Designing a nanobody against an Aequorivita HMA domain

How does a binder cover an oily patch of protein without stranding the charges around it? The site on this HMA domain-containing protein from Aequorivita is mostly helical and mixes nonpolar side chains with polar and charged ones. The structures and binding effects described here may look convincing, but all are computed and none is measured.

The target sequence is: MFELTTLDLNQTTTLNQQVLVFGSNIDTQLKETVVKVLLQDLPGVTDISVDRDNWERILRLECNPEVPSDLVVAKVRSIGFKCYELVG

The starting nanobody is: EVQLVESGGGLVQPGGSLRLSCVGSGRRFVLYNVGWYRQAPGQEPEFLARIDVLHGTDYADSVKGRFTISRDLAKSTVYLQMDYLKPEDTAVYYCNAVSIVTGAEAWGQGTQVTVSS

The two are predicted to dock like this:
Amino acid sequence: MFELTTLDLNQTTTLNQQVLVFGSNIDTQLKETVVKVLLQDLPGVTDISVDRDNWERILRLECNPEVPSDLVVAKVRSIGFKCYELVG
Amino acid sequence: EVQLVESGGGLVQPGGSLRLSCVGSGRRFVLYNVGWYRQAPGQEPEFLARIDVLHGTDYADSVKGRFTISRDLAKSTVYLQMDYLKPEDTAVYYCNAVSIVTGAEAWGQGTQVTVSS
């Protein structure tokens, strides 16, 4: 009895994700669009969201665990935004 | 990298208006500062206006108050609205884009603007 189960052995990299959370000054749709385009090229990015209604304008990033939070802060600051990691 | 396509040039009477368009390729166009320059025959290129990725604008004194730069993200387009045109505005107008990430630069082909009675 041989079963041809199509187990997708190509499991996505989503099983190896970290969540990074930052305070920011991203308070408009334009700024949110810019930062999403800036950060989407980081390794393994599966989600980028901004809570613009939060007073800290929370930037949330799901990505490969190898991505240092300092790299994200540096990239966001390099285009003129405020960005600081939120300690859990 | 990014390719730019300019349009909207042509012949217009003094006091008239034209709107130039610069369409940028790709979603990464949003990460470019975009500017307009012009060059008349025998002249050095002249900076006119720039709009950055946050829609901050900067204008040359020579066109302030008459020219307006704007940006439509959904259309990947930067516009130069030119009002109260004068014969001295006659030139080839160029769009320029510079990546804020890499510094990569792109130029459009140029579009002729002629202001003549």

Residues are numbered sequentially along each chain, not by an antibody scheme. Each design is made from, and compared with, the current leader, called the template. Substitutions are always in the binder.

What does V30I, one extra carbon in CDR1, do? It is predicted to be neutral. Valine lies against target V37, and isoleucine also reaches target T33, but the added contact brings no evident gain. The template stays.

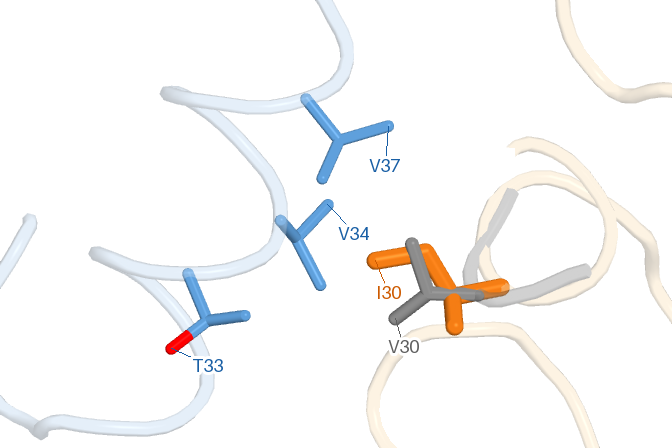
V30I near target T33, V34 and V37, with the old side chain gray, the new one orange and target residues blue. Dashes in these pictures mark polar contacts in a single prediction; the description keeps to bonds found in a majority of the models.

How do V53M and H55L fare together in CDR2? Computed binding goes down. In the template, V53 grazes target L30 and V34, while H55 rests on target L30. The variant cannot be placed reliably, so contacts do not explain the loss, and neither substitution is kept.

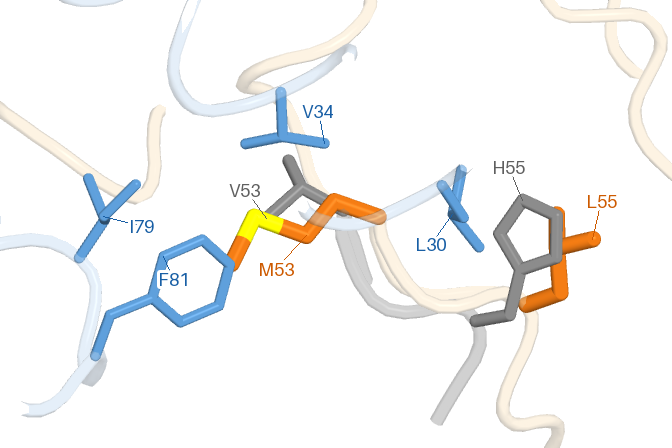
V53M and H55L with target L30, V34, I79 and F81.

What about L31A in CDR1 with V53I? The pair is predicted to be strongly deleterious, and no dependable complex emerges. Binder L31 covers target V37 and L38, which alanine is probably too short to do, though the larger residue at 53 may also contribute.

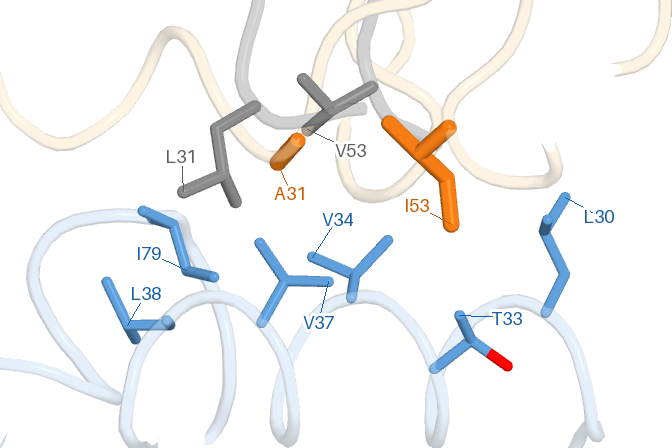
L31A and V53I with target L30, T33, V34, V37, L38 and I79.

What happens when R28T, V30I and L54F come together? Computed binding goes up sharply, and this design becomes the template. In CDR1, position 28 gives up a salt bridge to target D41, leaving threonine to brush that residue and V37, while I30 spans target T33, V34 and V37. In CDR2, F54 retains leucine's contact with target F81 and adds V34, against which binder V53 now settles too. An aromatic ring plausibly fills this nonpolar surface better, but no substitution can take sole credit.

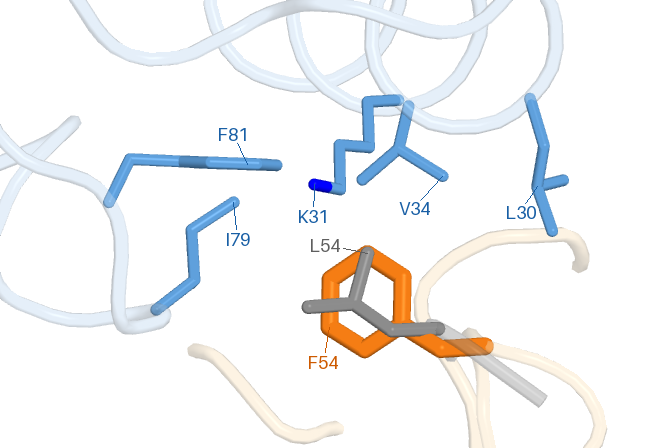
L54F with target L30, K31, V34, I79 and F81.

Where do R27L in CDR1 and F54Y lead? They are predicted to be very damaging. Leucine cannot make R27's hydrogen bond to target Q40, and tyrosine brings a hydroxyl to a ring that sits against target V34 and F81. Either could matter, and the variant's placement is too uncertain to tell.

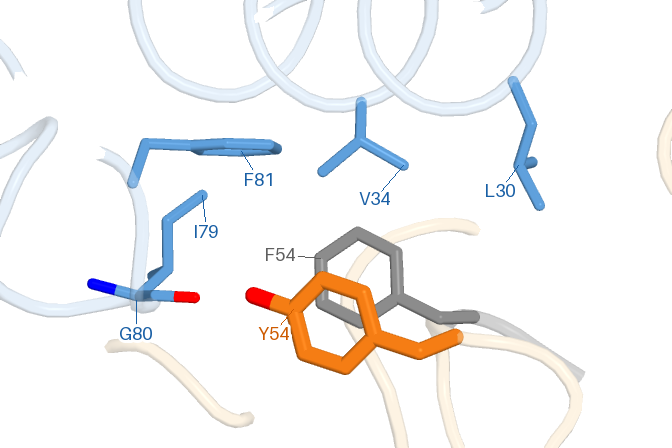
F54Y, laid onto the earlier design's pose, with target L30, V34, I79, G80 and F81.

What follows from H55L with V101A in CDR3? The combination is predicted to be beneficial and becomes the template. Leucine meets target L30 as histidine did, perhaps as a better nonpolar partner, and alanine skims target L38 and I79 as valine did. The contacts do not reveal which helps. Since H55L is acceptable here, V53M becomes the likelier cause of the earlier loss, although the template has changed.

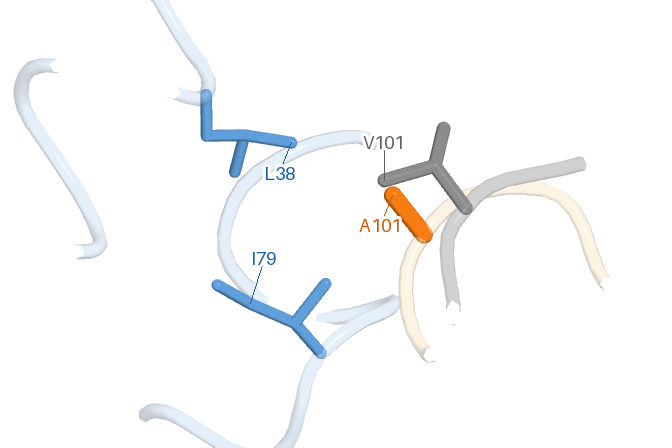
V101A with target L38 and I79.

How does this template take F54V with A104E in CDR3? Computed binding falls steeply, with no trustworthy arrangement of the complex. F54 now nestles among target L30, K31, V34 and F81, whereas A104 has no lasting target contact. That makes the missing ring the more natural suspect.

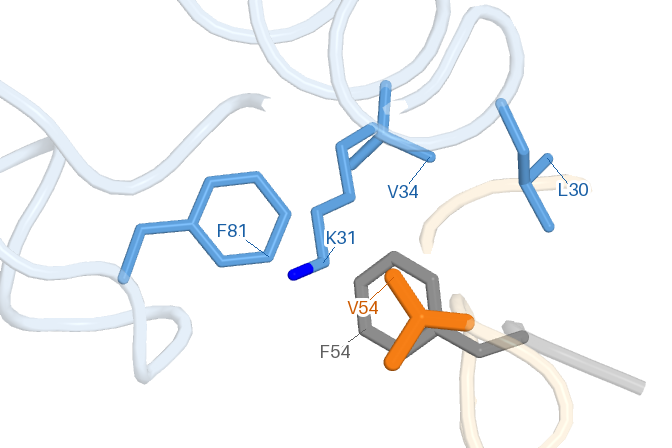
F54V with target L30, K31, V34 and F81.

What does I100E do in CDR3? It is predicted to be highly deleterious. Binder I100 leans on target I79, and the variant finds no convincing fit. A carboxylate there would probably shed water without gaining a partner for its charge.

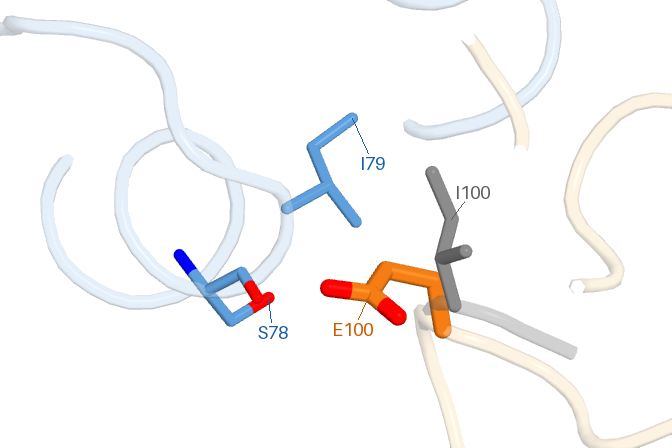
I100E with target S78 and I79.

And V53W with I100M, both nonpolar? These are predicted to be severely damaging, and the binder's position becomes uncertain. The template uses compact, branched side chains against target V34 and I79, respectively. Tryptophan may crowd the first spot, or flexible methionine may fit the second poorly.

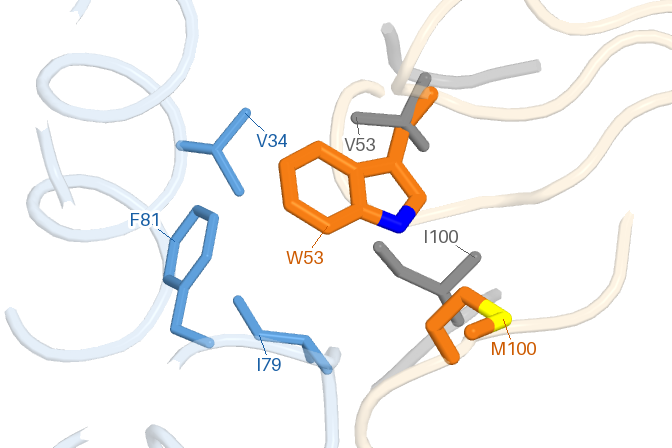
V53W and I100M with target V34, I79 and F81.

What comes of combining V53F, F54D and I100E? Computed binding drops a long way, again without a reliable model. The design adds bulk beside target V34 and puts acids where the template meets target F81 and I79. I100E alone already causes a large predicted loss, so little can be learned about the other two.

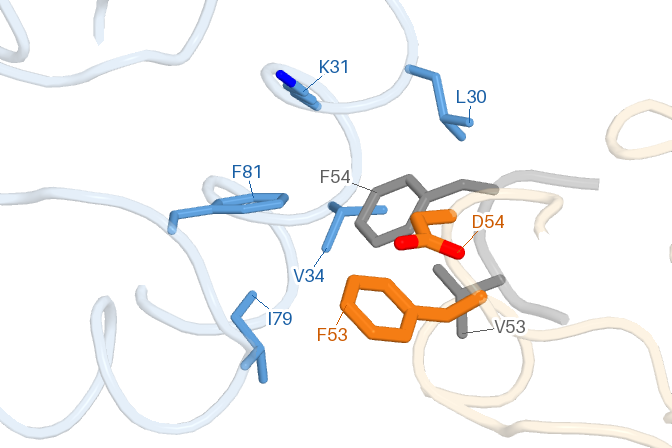
F54D and V53F with target L30, K31, V34, I79 and F81.

How about R27D, F54W and I100V? The trio is predicted to be strongly deleterious. In this template R27 only brushes target V37 and Q40, as does aspartate, and V100 still meets target I79. Tryptophan keeps target K31, V34 and F81 but trades L30 for I79. A shifted ring, or a new negative charge near target D41, might be responsible.

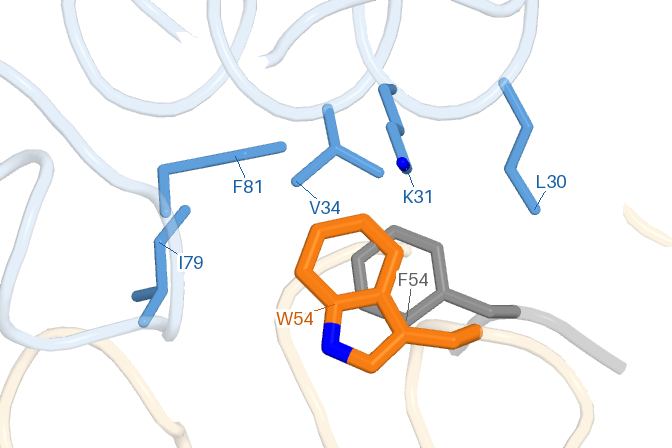
F54W with target L30, K31, V34, I79 and F81.

What is the effect of T28I with F54Y? Computed binding goes far down. T28 has come to rest against target V37, which isoleucine only skims. Tyrosine, like tryptophan, loses target L30. Both designs containing F54Y fare badly, suggesting that the hydroxyl is unwelcome, though neither tests it alone.

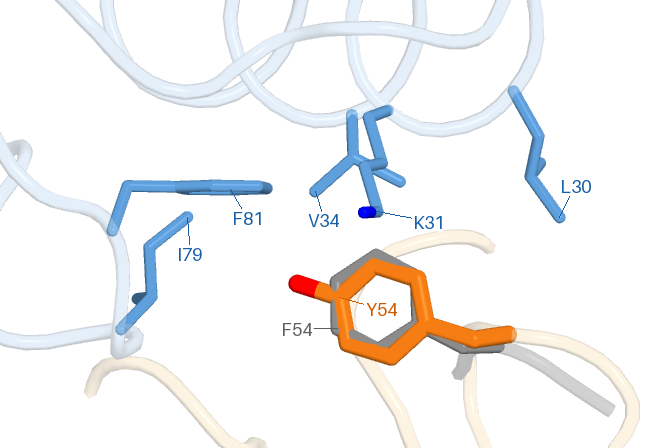
F54Y with target L30, K31, V34, I79 and F81.

What does F54V do by itself? It is predicted to be very damaging, so the earlier loss needs no contribution from A104E. No credible complex results, presumably because valine cannot stretch across target L30, K31, V34 and F81 as the ring does.

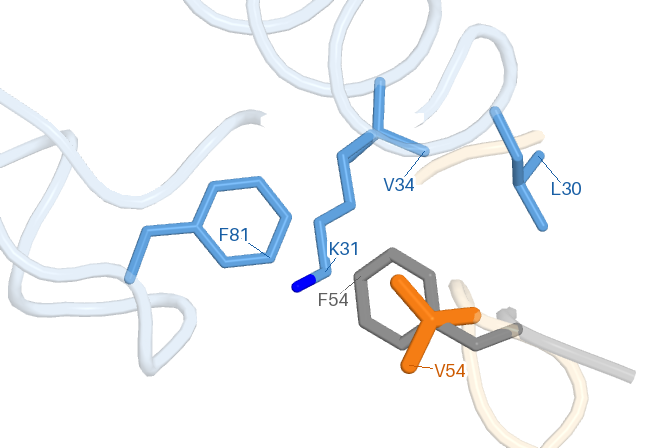
F54V with target L30, K31, V34 and F81.

What if L55Y and A101I enlarge two side chains? Computed binding declines sharply. Y55 still meets target L30, and I101 presses on target L38, where alanine made only glancing contact. Meanwhile binder L31 loses target V34 and L38, suggesting that the added bulk displaces it.

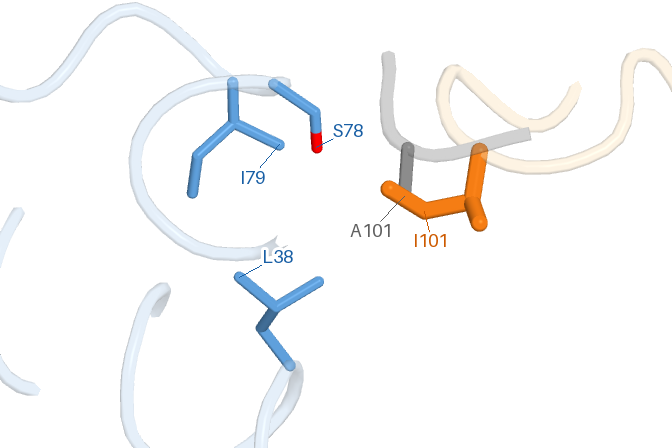
A101I with target L38, S78 and I79.

How does L31M compare with the template? It is predicted to be deleterious. Methionine retains leucine's contacts with target V34, V37 and L38 and even reaches I79, so the contacts alone do not explain the loss. Ordering a more flexible chain may cost more than the extra reach returns.

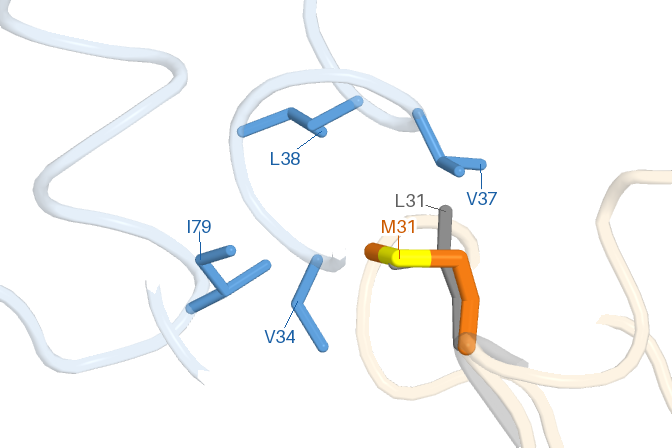
L31M with target V34, V37, L38 and I79.

And L31V at the same position? Computed binding goes down heavily, leaving no reliable placement. Valine is shorter than leucine and branches nearer the backbone, so it probably cannot span target V34, V37 and L38. Taken with methionine and alanine, this suggests that both length and shape matter.

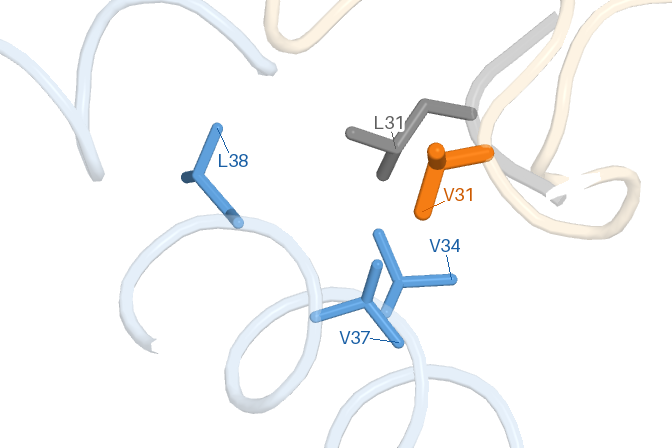
L31V with target V34, V37 and L38.

What does D52E, a slightly longer acid in CDR2, do? It is predicted to be advantageous and becomes the template. Neither residue makes a persistent target contact, so the interface offers no explanation. An indirect effect on the loop is possible.

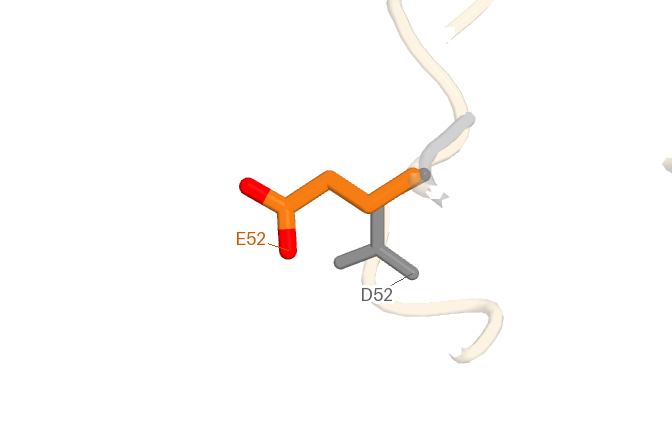
D52E, with no target residue close enough to be drawn.

That design is the best overall. It carries R28T, V30I, D52E, L54F, H55L and V101A, has a confidently modelled interface, and is predicted to bind far better than the starting nanobody.

Its sequence is: EVQLVESGGGLVQPGGSLRLSCVGSGRTFILYNVGWYRQAPGQEPEFLARIEVFLGTDYADSVKGRFTISRDLAKSTVYLQMDYLKPEDTAVYYCNAVSIATGAEAWGQGTQVTVSS

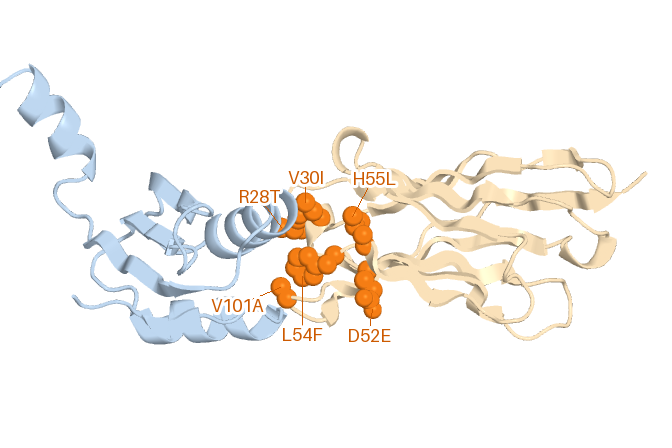
The final complex, with the target pale blue, the binder pale orange and side chains that differ from the start as orange spheres.

So what does this target want? The predictions favor a closely fitted nonpolar face. At its center are phenylalanine at binder position 54, against target L30, K31, V34 and F81, and leucine at binder position 31, against target V34, V37 and L38. Branched side chains surround them: binder I30 on target T33, V34 and V37, binder V53 on target V34, binder L55 on target L30, and binder I100 on target I79. At the polar edge, binder R27 hydrogen-bonds to target Q40 and forms a salt bridge with D41 in the final model. Glutamate is favored over aspartate at binder position 52, for reasons unknown.

The predictions argue most directly against valine at binder position 54, valine or methionine at 31, and a negative charge at 100. Less certainly, because these came with other substitutions, they discourage tyrosine or tryptophan at 54, losing the arginine at 27, and extra bulk at 53, 55 or 101. On this site, the shape of a side chain appears to count for more than how much of the target it touches.